# Designing an antibody against a helix-turn-helix regulator

The target is a helix-turn-helix transcriptional regulator from Eubacteriales.

Target sequence: MISYKPLWKLLIDHNMTKTDLQRAIKCSSNTIGKMTRGETISMKNLIEICELFNCQLSDIAIIENDKKIIEND

Starting antibody Fv, with heavy (HC) and light (LC) chains each numbered sequentially: VH: QVQLVESGGGVVQPGRSLRLSCAASGFTFSSYRMHWVRQAPGKGLEWVALIYAISGSTYYSDSVKGRFTISRDNSKNTLYLQLKSLRPDDTAVYYCVGQLQFYPGILIVHWGQGTLVTVSS VL: DIQMTQSPSSLSASIGDRVTITCRASRHIRKGLNWYQHKPGRAPKLLIYEASKLQAGVPSRFSGSGSGTDFTFTISSLQPEDFATYYCQQDDLPPDAFGGGTKVDIK

In silico complex, binder last:
Amino acid sequence: MISYKPLWKLLIDHNMTKTDLQRAIKCSSNTIGKMTRGETISMKNLIEICELFNCQLSDIAIIENDKKIIEND
Amino acid sequence: QVQLVESGGGVVQPGRSLRLSCAASGFTFSSYRMHWVRQAPGKGLEWVALIYAISGSTYYSDSVKGRFTISRDNSKNTLYLQLKSLRPDDTAVYYCVGQLQFYPGILIVHWGQGTLVTVSS
Amino acid sequence: DIQMTQSPSSLSASIGDRVTITCRASRHIRKGLNWYQHKPGRAPKLLIYEASKLQAGVPSRFSGSGSGTDFTFTISSLQPEDFATYYCQQDDLPPDAFGGGTKVDIK
Repeated sequence: MISYKPLWKLLIDHNMTKTDLQRAIKCSSNTIGKMTRGETISMKNLIEICELFNCQLSDIAIIENDKKIIEND
Repeated sequence: QVQLVESGGGVVQPGRSLRLSCAASGFTFSSYRMHWVRQAPGKGLEWVALIYAISGSTYYSDSVKGRFTISRDNSKNTLYLQLKSLRPDDTAVYYCVGQLQFYPGILIVHWGQGTLVTVSS
Repeated sequence: DIQMTQSPSSLSASIGDRVTITCRASRHIRKGLNWYQHKPGRAPKLLIYEASKLQAGVPSRFSGSGSGTDFTFTISSLQPEDFATYYCQQDDLPPDAFGGGTKVDIK
């Protein structure tokens, strides 16, 4: 599972909306939608975001562990 | 020796075009975010444009957007600025600037010596 | 484009004085603010980055503080070599911007 919560917090810190991000990196609304749904996006888009914010990939997305699902089964 | 050497400046008439070049040596050019910064006579520094190292994304100040184009050729270690539809208020010394942000919290910046562009009749 | 309002535009001070220069951003830029020293005939020199971090080789009499929209640059004890023009510069998000500059003259 991919979580973009670090990115959403970064947008809040910059007083940016998701639409502002879309304009800044010149990506499609589908790309924003994928991130909202926790889906994969291109490495190019990830690099554009990292360069824009002067950060690393781990600062915008994390891989969430499925331990909670397994433990509940 | 880190060097950034601008060239291509000169005197041109309003409405004409000019292409600036910046030759880089002594550092890994392809890893650097590159900028153009200018200073008009008797004025302060004005940021003009940037191009990112990896994505190649470009951004421009409102004063030049639509008229200037920043580009780079990593195989030649060269940064370019194409100046079109030049106006007298584009008269300035144009500096090539390289920026590398080391994570965490280290910034390396290199400046060229500048090249003069004069736009007059 | 973001506006960087730097003040004062010029000042005169004596050797040994504390000099304070301010910079205000028209939007929140977190700590993405740098301070440059510029002397005629030379390339601008980076003194402070990330609002408060001293660049290697820069004397400790130079300091910076602030976050968000309001930033301060201080020279704790002005030296003869410090007369120059000083610029703030935001590099949080493009487009980048410089302040209008502060010319520091020694009385």

All structures and effects on binding described here are computed by a model, not measured.

1. HC I54A + LC D92R is predicted to weaken binding sharply. In the starting baseline, HC I54 rests against target I47, and LC D92 hydrogen-bonds to target H14. Alanine offers less hydrophobic surface, and arginine reverses the charge beside the histidine. Either could be responsible, but the model cannot place this variant reliably.

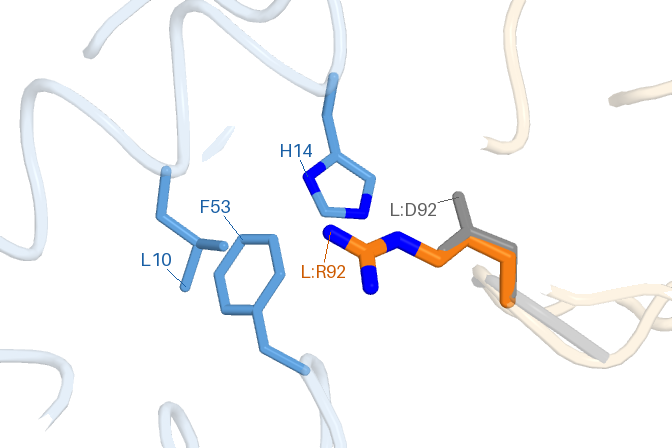
LC D92R overlaid on the baseline pose near L10, H14 and F53, with the old side chain gray, the new one orange and target residues blue. The close-ups each come from a single predicted structure, whose polar contacts are dashed; some don't hold up in repeat predictions, and the text doesn't count them.

2. HC Y52W alone causes a large predicted loss of binding. The tyrosine, in CDR-H2, lies against E51 on a target helix. Tryptophan keeps the aromatic character but may be too bulky here, though the uncertain docking leaves that unconfirmed.

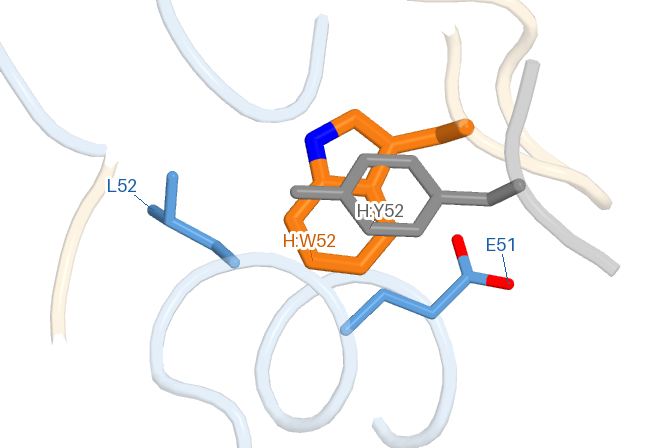
HC Y52W beside target E51 and L52.

3. HC I54L + Y59W + P104R is predicted to strengthen binding and becomes the baseline. HC L54 keeps the contact with target I47 and the backbone hydrogen bond to E51, and now also leans on E51. HC W59 trades a hydrogen bond to the target's A24 backbone for packing against that residue. HC R104 grazes target D59, where proline had no steady partner. Better packing may outweigh the hydrogen bonds lost, including HC R33 to target N54 and LC D92 to target H14, but no single substitution can be credited.

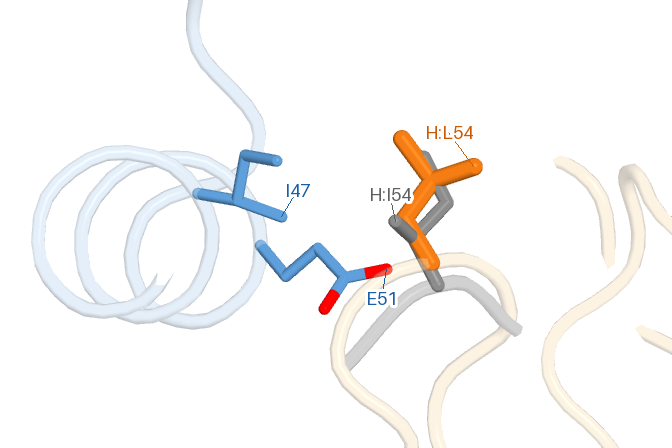
HC I54L beside target I47 and E51.

4. With HC R33Y + HC Y103H + LC R30L, predicted binding weakens. HC Y33 sits more fully against target E51, and LC L30 reaches target D13 as well as H14. However, HC Y103 lay along target C55, Q56 and D59 and hydrogen-bonded to D59, whereas histidine only brushes Q56. HC Q101 also leaves target N54. These losses could explain the decline, as could removing two positive charges near acidic target residues.

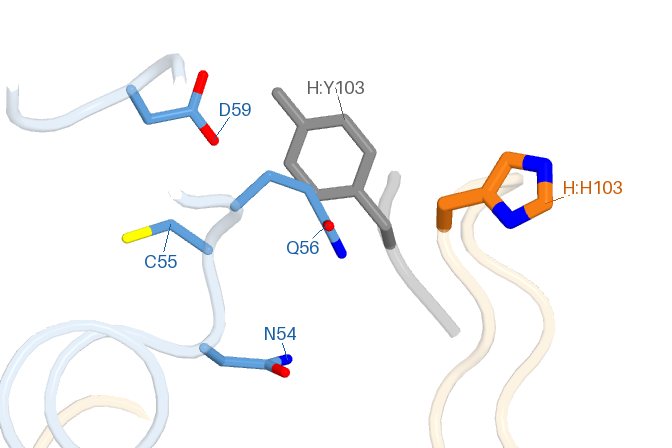
HC Y103H with target N54, C55, Q56 and D59.

5. HC L54M + LC L93R + LC P94N is expected to weaken binding greatly, and yields no dependable complex. In the baseline, HC L54 covers target I47 and E51. In CDR-L3, LC L93 nestles against target H14, L52 and F53, with LC P94 also on L52. Charged and polar replacements seem poorly suited to that largely hydrophobic patch, although this design cannot separate them from the methionine.

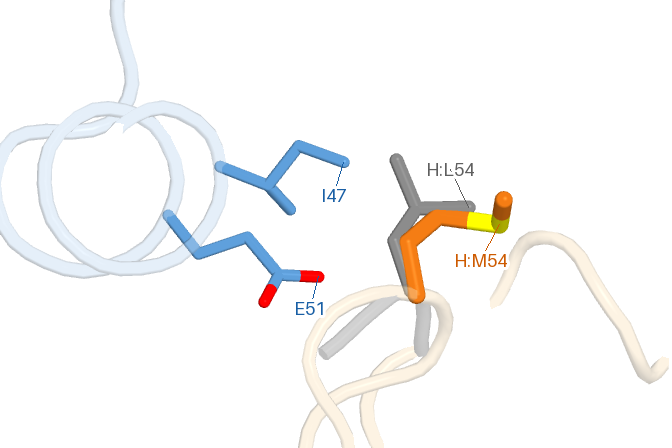
HC L54M overlaid on the baseline pose near target I47 and E51.

6. Predicted binding falls steeply with HC S57P + T58V + Y103R. In the baseline, HC S57 hydrogen-bonds to target E48, the HC T58 backbone bonds to target K26, and HC Y103 spans target C55, Q56 and D59. Proline removes a hydroxyl and constrains CDR-H2, while arginine replaces an aromatic face in CDR-H3. With the new arrangement unresolved, the cause remains open.

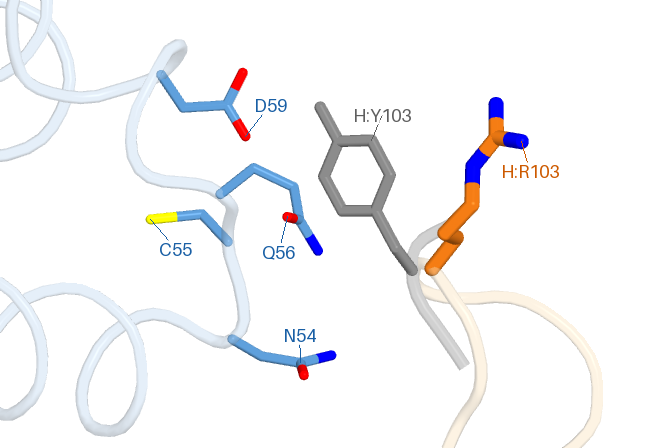
HC Y103R overlaid on the baseline pose near target N54, C55, Q56 and D59.

7. HC Q101R leaves predicted binding about the same. Glutamine and arginine both lie against target N54, so the added length and charge apparently find nothing further to engage. The baseline keeps glutamine.

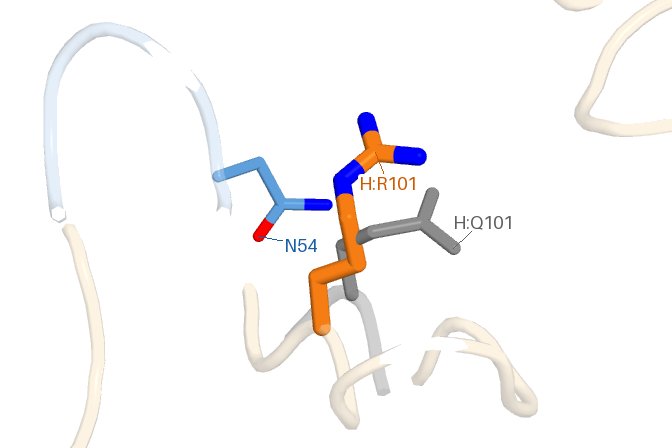
HC Q101R beside target N54.

8. HC Y52I + S55H is predicted to weaken binding severely. Both positions face target E51: HC Y52 lends its ring, while HC S55 hydrogen-bonds through side chain and backbone and also touches target E48. Losing the ring or swapping the small hydroxyl for a bulky imidazole could disturb this fit, and the model settles on no trustworthy placement.

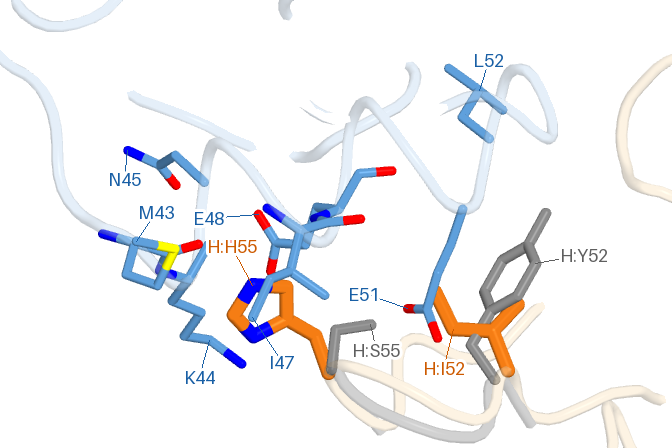
HC Y52I and S55H overlaid on the baseline pose, with target residues including I47, E48, E51 and L52.

9. HC S55G is enough by itself to weaken predicted binding drastically, again leaving the docking uncertain. Glycine lacks the hydroxyl that bonds to target E51, and it may loosen the loop too. Since histidine also featured in a large loss, a small hydrogen-bond donor seems best suited to this carboxylate.

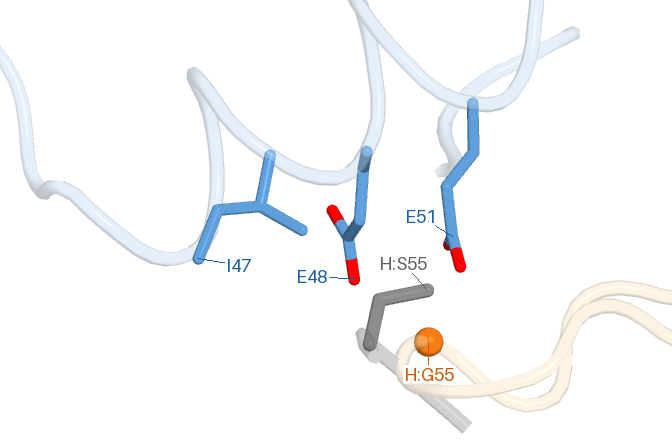
HC S55G with target I47, E48 and E51.

10. HC G105P strengthens predicted binding and is carried forward. Neither residue touches the target steadily, but the neighbors shift: HC Q101 now lies against target E51 and hydrogen-bonds to it, and HC F102 reaches target C50. Meanwhile, HC L54 loses its packing with target E51, HC S55 its contact with E48, and HC T58 its bond to K26. Proline may stiffen CDR-H3 in a shape that presents its other side chains better.

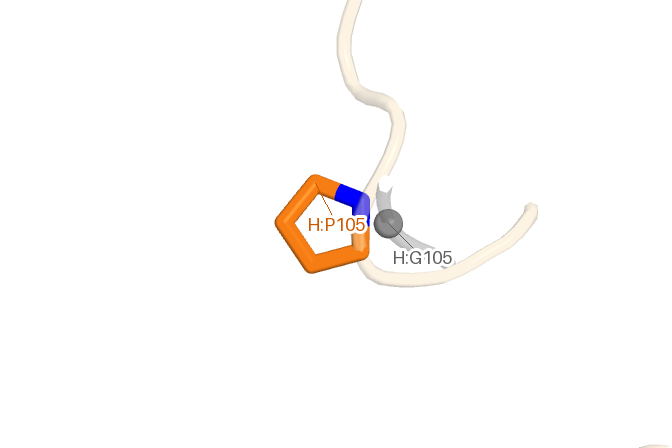
HC G105P, with no target residue close enough to be drawn.

11. The model predicts weaker binding for HC F102V. Phenylalanine spreads over target C50, E51, N54 and C55 and bonds to N54 through its backbone, while valine holds no lasting contact. HC Q101 lets go of target E51 too, and the CDR-H2 contacts lost in design 10 return without making up the difference. Valine is probably too short to cover this surface.

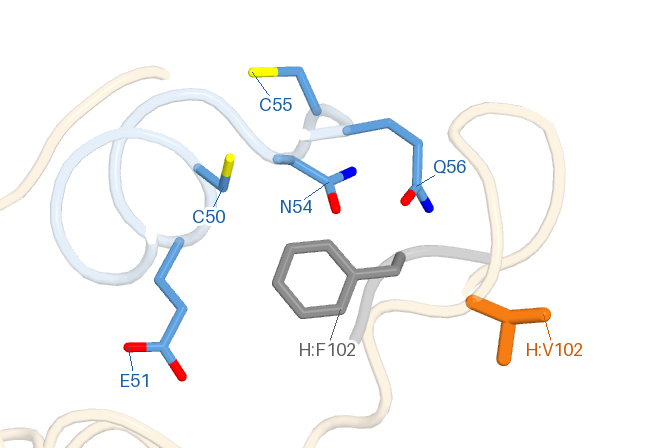
HC F102V with target C50, E51, N54, C55 and Q56.

12. HC L107M makes little difference to predicted binding and is not kept. Neither side chain at this CDR-H3 position engages the target consistently, which fits a neutral exchange of similar hydrophobic residues.

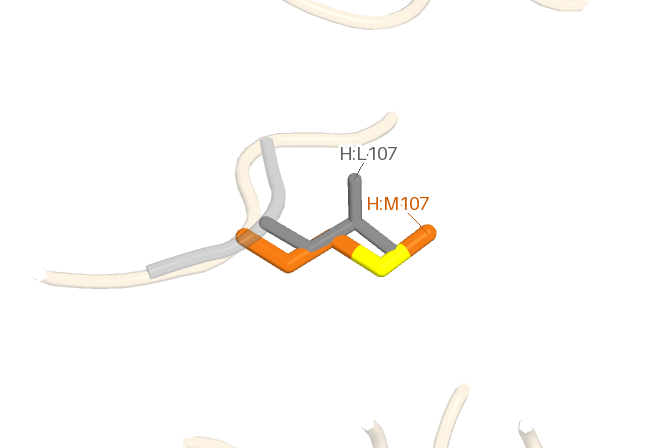
HC L107M, with no target residue near enough to show.

13. HC Y103S + LC D92N is predicted to strengthen binding, giving a new baseline. By now HC Y103 has no steady target contact, so serine gives up little, unlike the earlier replacements there. LC D92 only skimmed target H14 and L52, whereas asparagine hydrogen-bonds to H14, and HC L54 regains its packing with target E51. The neutral amide, which can donate or accept a hydrogen bond, plausibly suits the histidine, though neither substitution is tested alone.

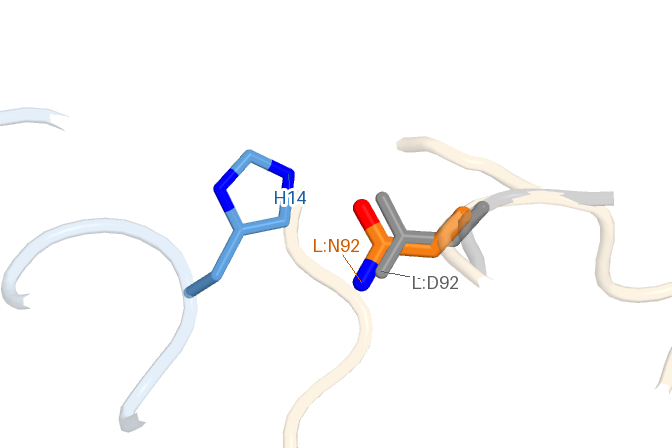
LC D92N beside target H14.

14. HC F102Y is predicted to weaken binding. Tyrosine keeps the ring's contacts and adds a hydrogen bond to the backbone of target E51. However, HC R33 loses its own bond to that backbone, the HC A53 backbone loses its bond to E51, and HC L54 stops packing there. The extra hydroxyl appears to displace more than it contributes.

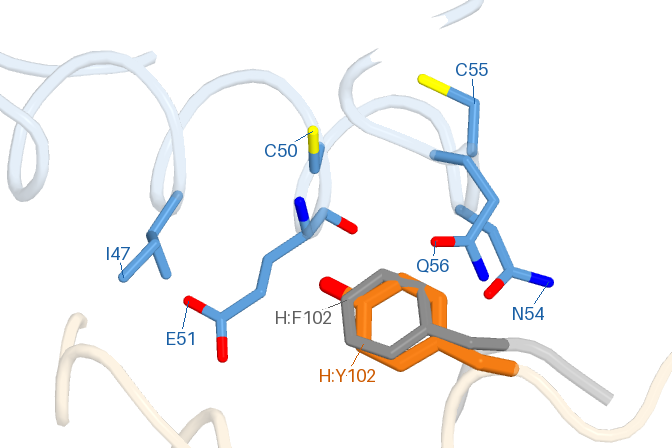
HC F102Y with target I47, C50, E51, N54, C55 and Q56.

15. HC L54M, this time alone, leaves predicted binding essentially unchanged, so leucine stays. Methionine retains the contact with target I47 and the backbone bond to E51, giving up only the packing against E51. This tolerance points to the light-chain substitutions as the likelier cause in design 5, although the baseline has changed since.

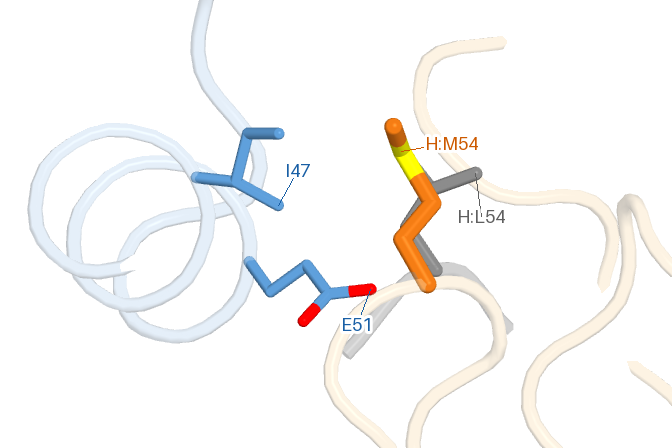
HC L54M beside target I47 and E51.

The best overall is design 13, which carries HC I54L + Y59W + Y103S + P104R + G105P and LC D92N. Its interface is modelled with confidence, and it is predicted to bind far more strongly than the starting antibody.

Final sequence: VH: QVQLVESGGGVVQPGRSLRLSCAASGFTFSSYRMHWVRQAPGKGLEWVALIYALSGSTWYSDSVKGRFTISRDNSKNTLYLQLKSLRPDDTAVYYCVGQLQFSRPILIVHWGQGTLVTVSS VL: DIQMTQSPSSLSASIGDRVTITCRASRHIRKGLNWYQHKPGRAPKLLIYEASKLQAGVPSRFSGSGSGTDFTFTISSLQPEDFATYYCQQDNLPPDAFGGGTKVDIK

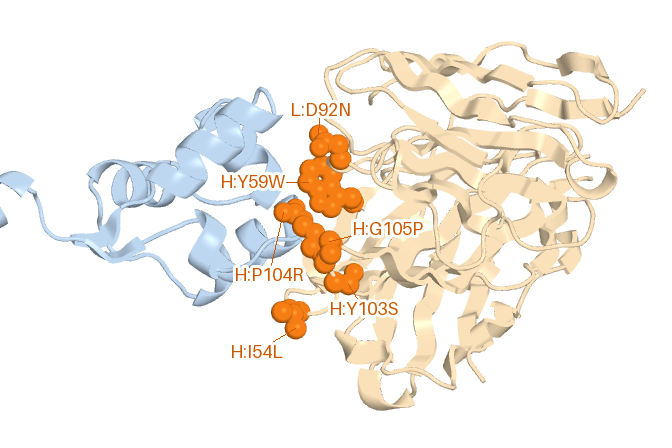
The final complex, with the target pale blue, the binder pale orange and side chains that differ from the start as orange spheres.

The predictions favor a binder built around target E51, with hydrogen bonds from HC R33, S55 and Q101 and the CDR-H2 backbone, and a tyrosine at HC 52 alongside. Target I47 suits a sizable hydrophobic residue at HC 54, either leucine or methionine. The surface around target C50, N54 and C55 prefers phenylalanine at HC 102, apparently supported by proline at HC 105. HC R104 bonds to the target's N54 backbone and HC W59 covers target A24, though their separate worth is unknown. On the light-chain side, the favored arrangement puts nonpolar LC L93 and P94 over the patch around target L52, with LC N92 bonding to target H14 and LC R30 against D13 and H14.

The same predictions argue against enlarging HC Y52, removing the HC S55 hydroxyl, and shrinking HC F102 or adding a hydroxyl to it. With less certainty, they also discourage charged or polar residues at LC 93 and 94. Around target E51, a new hydrogen bond seems worthwhile only if the existing ones survive.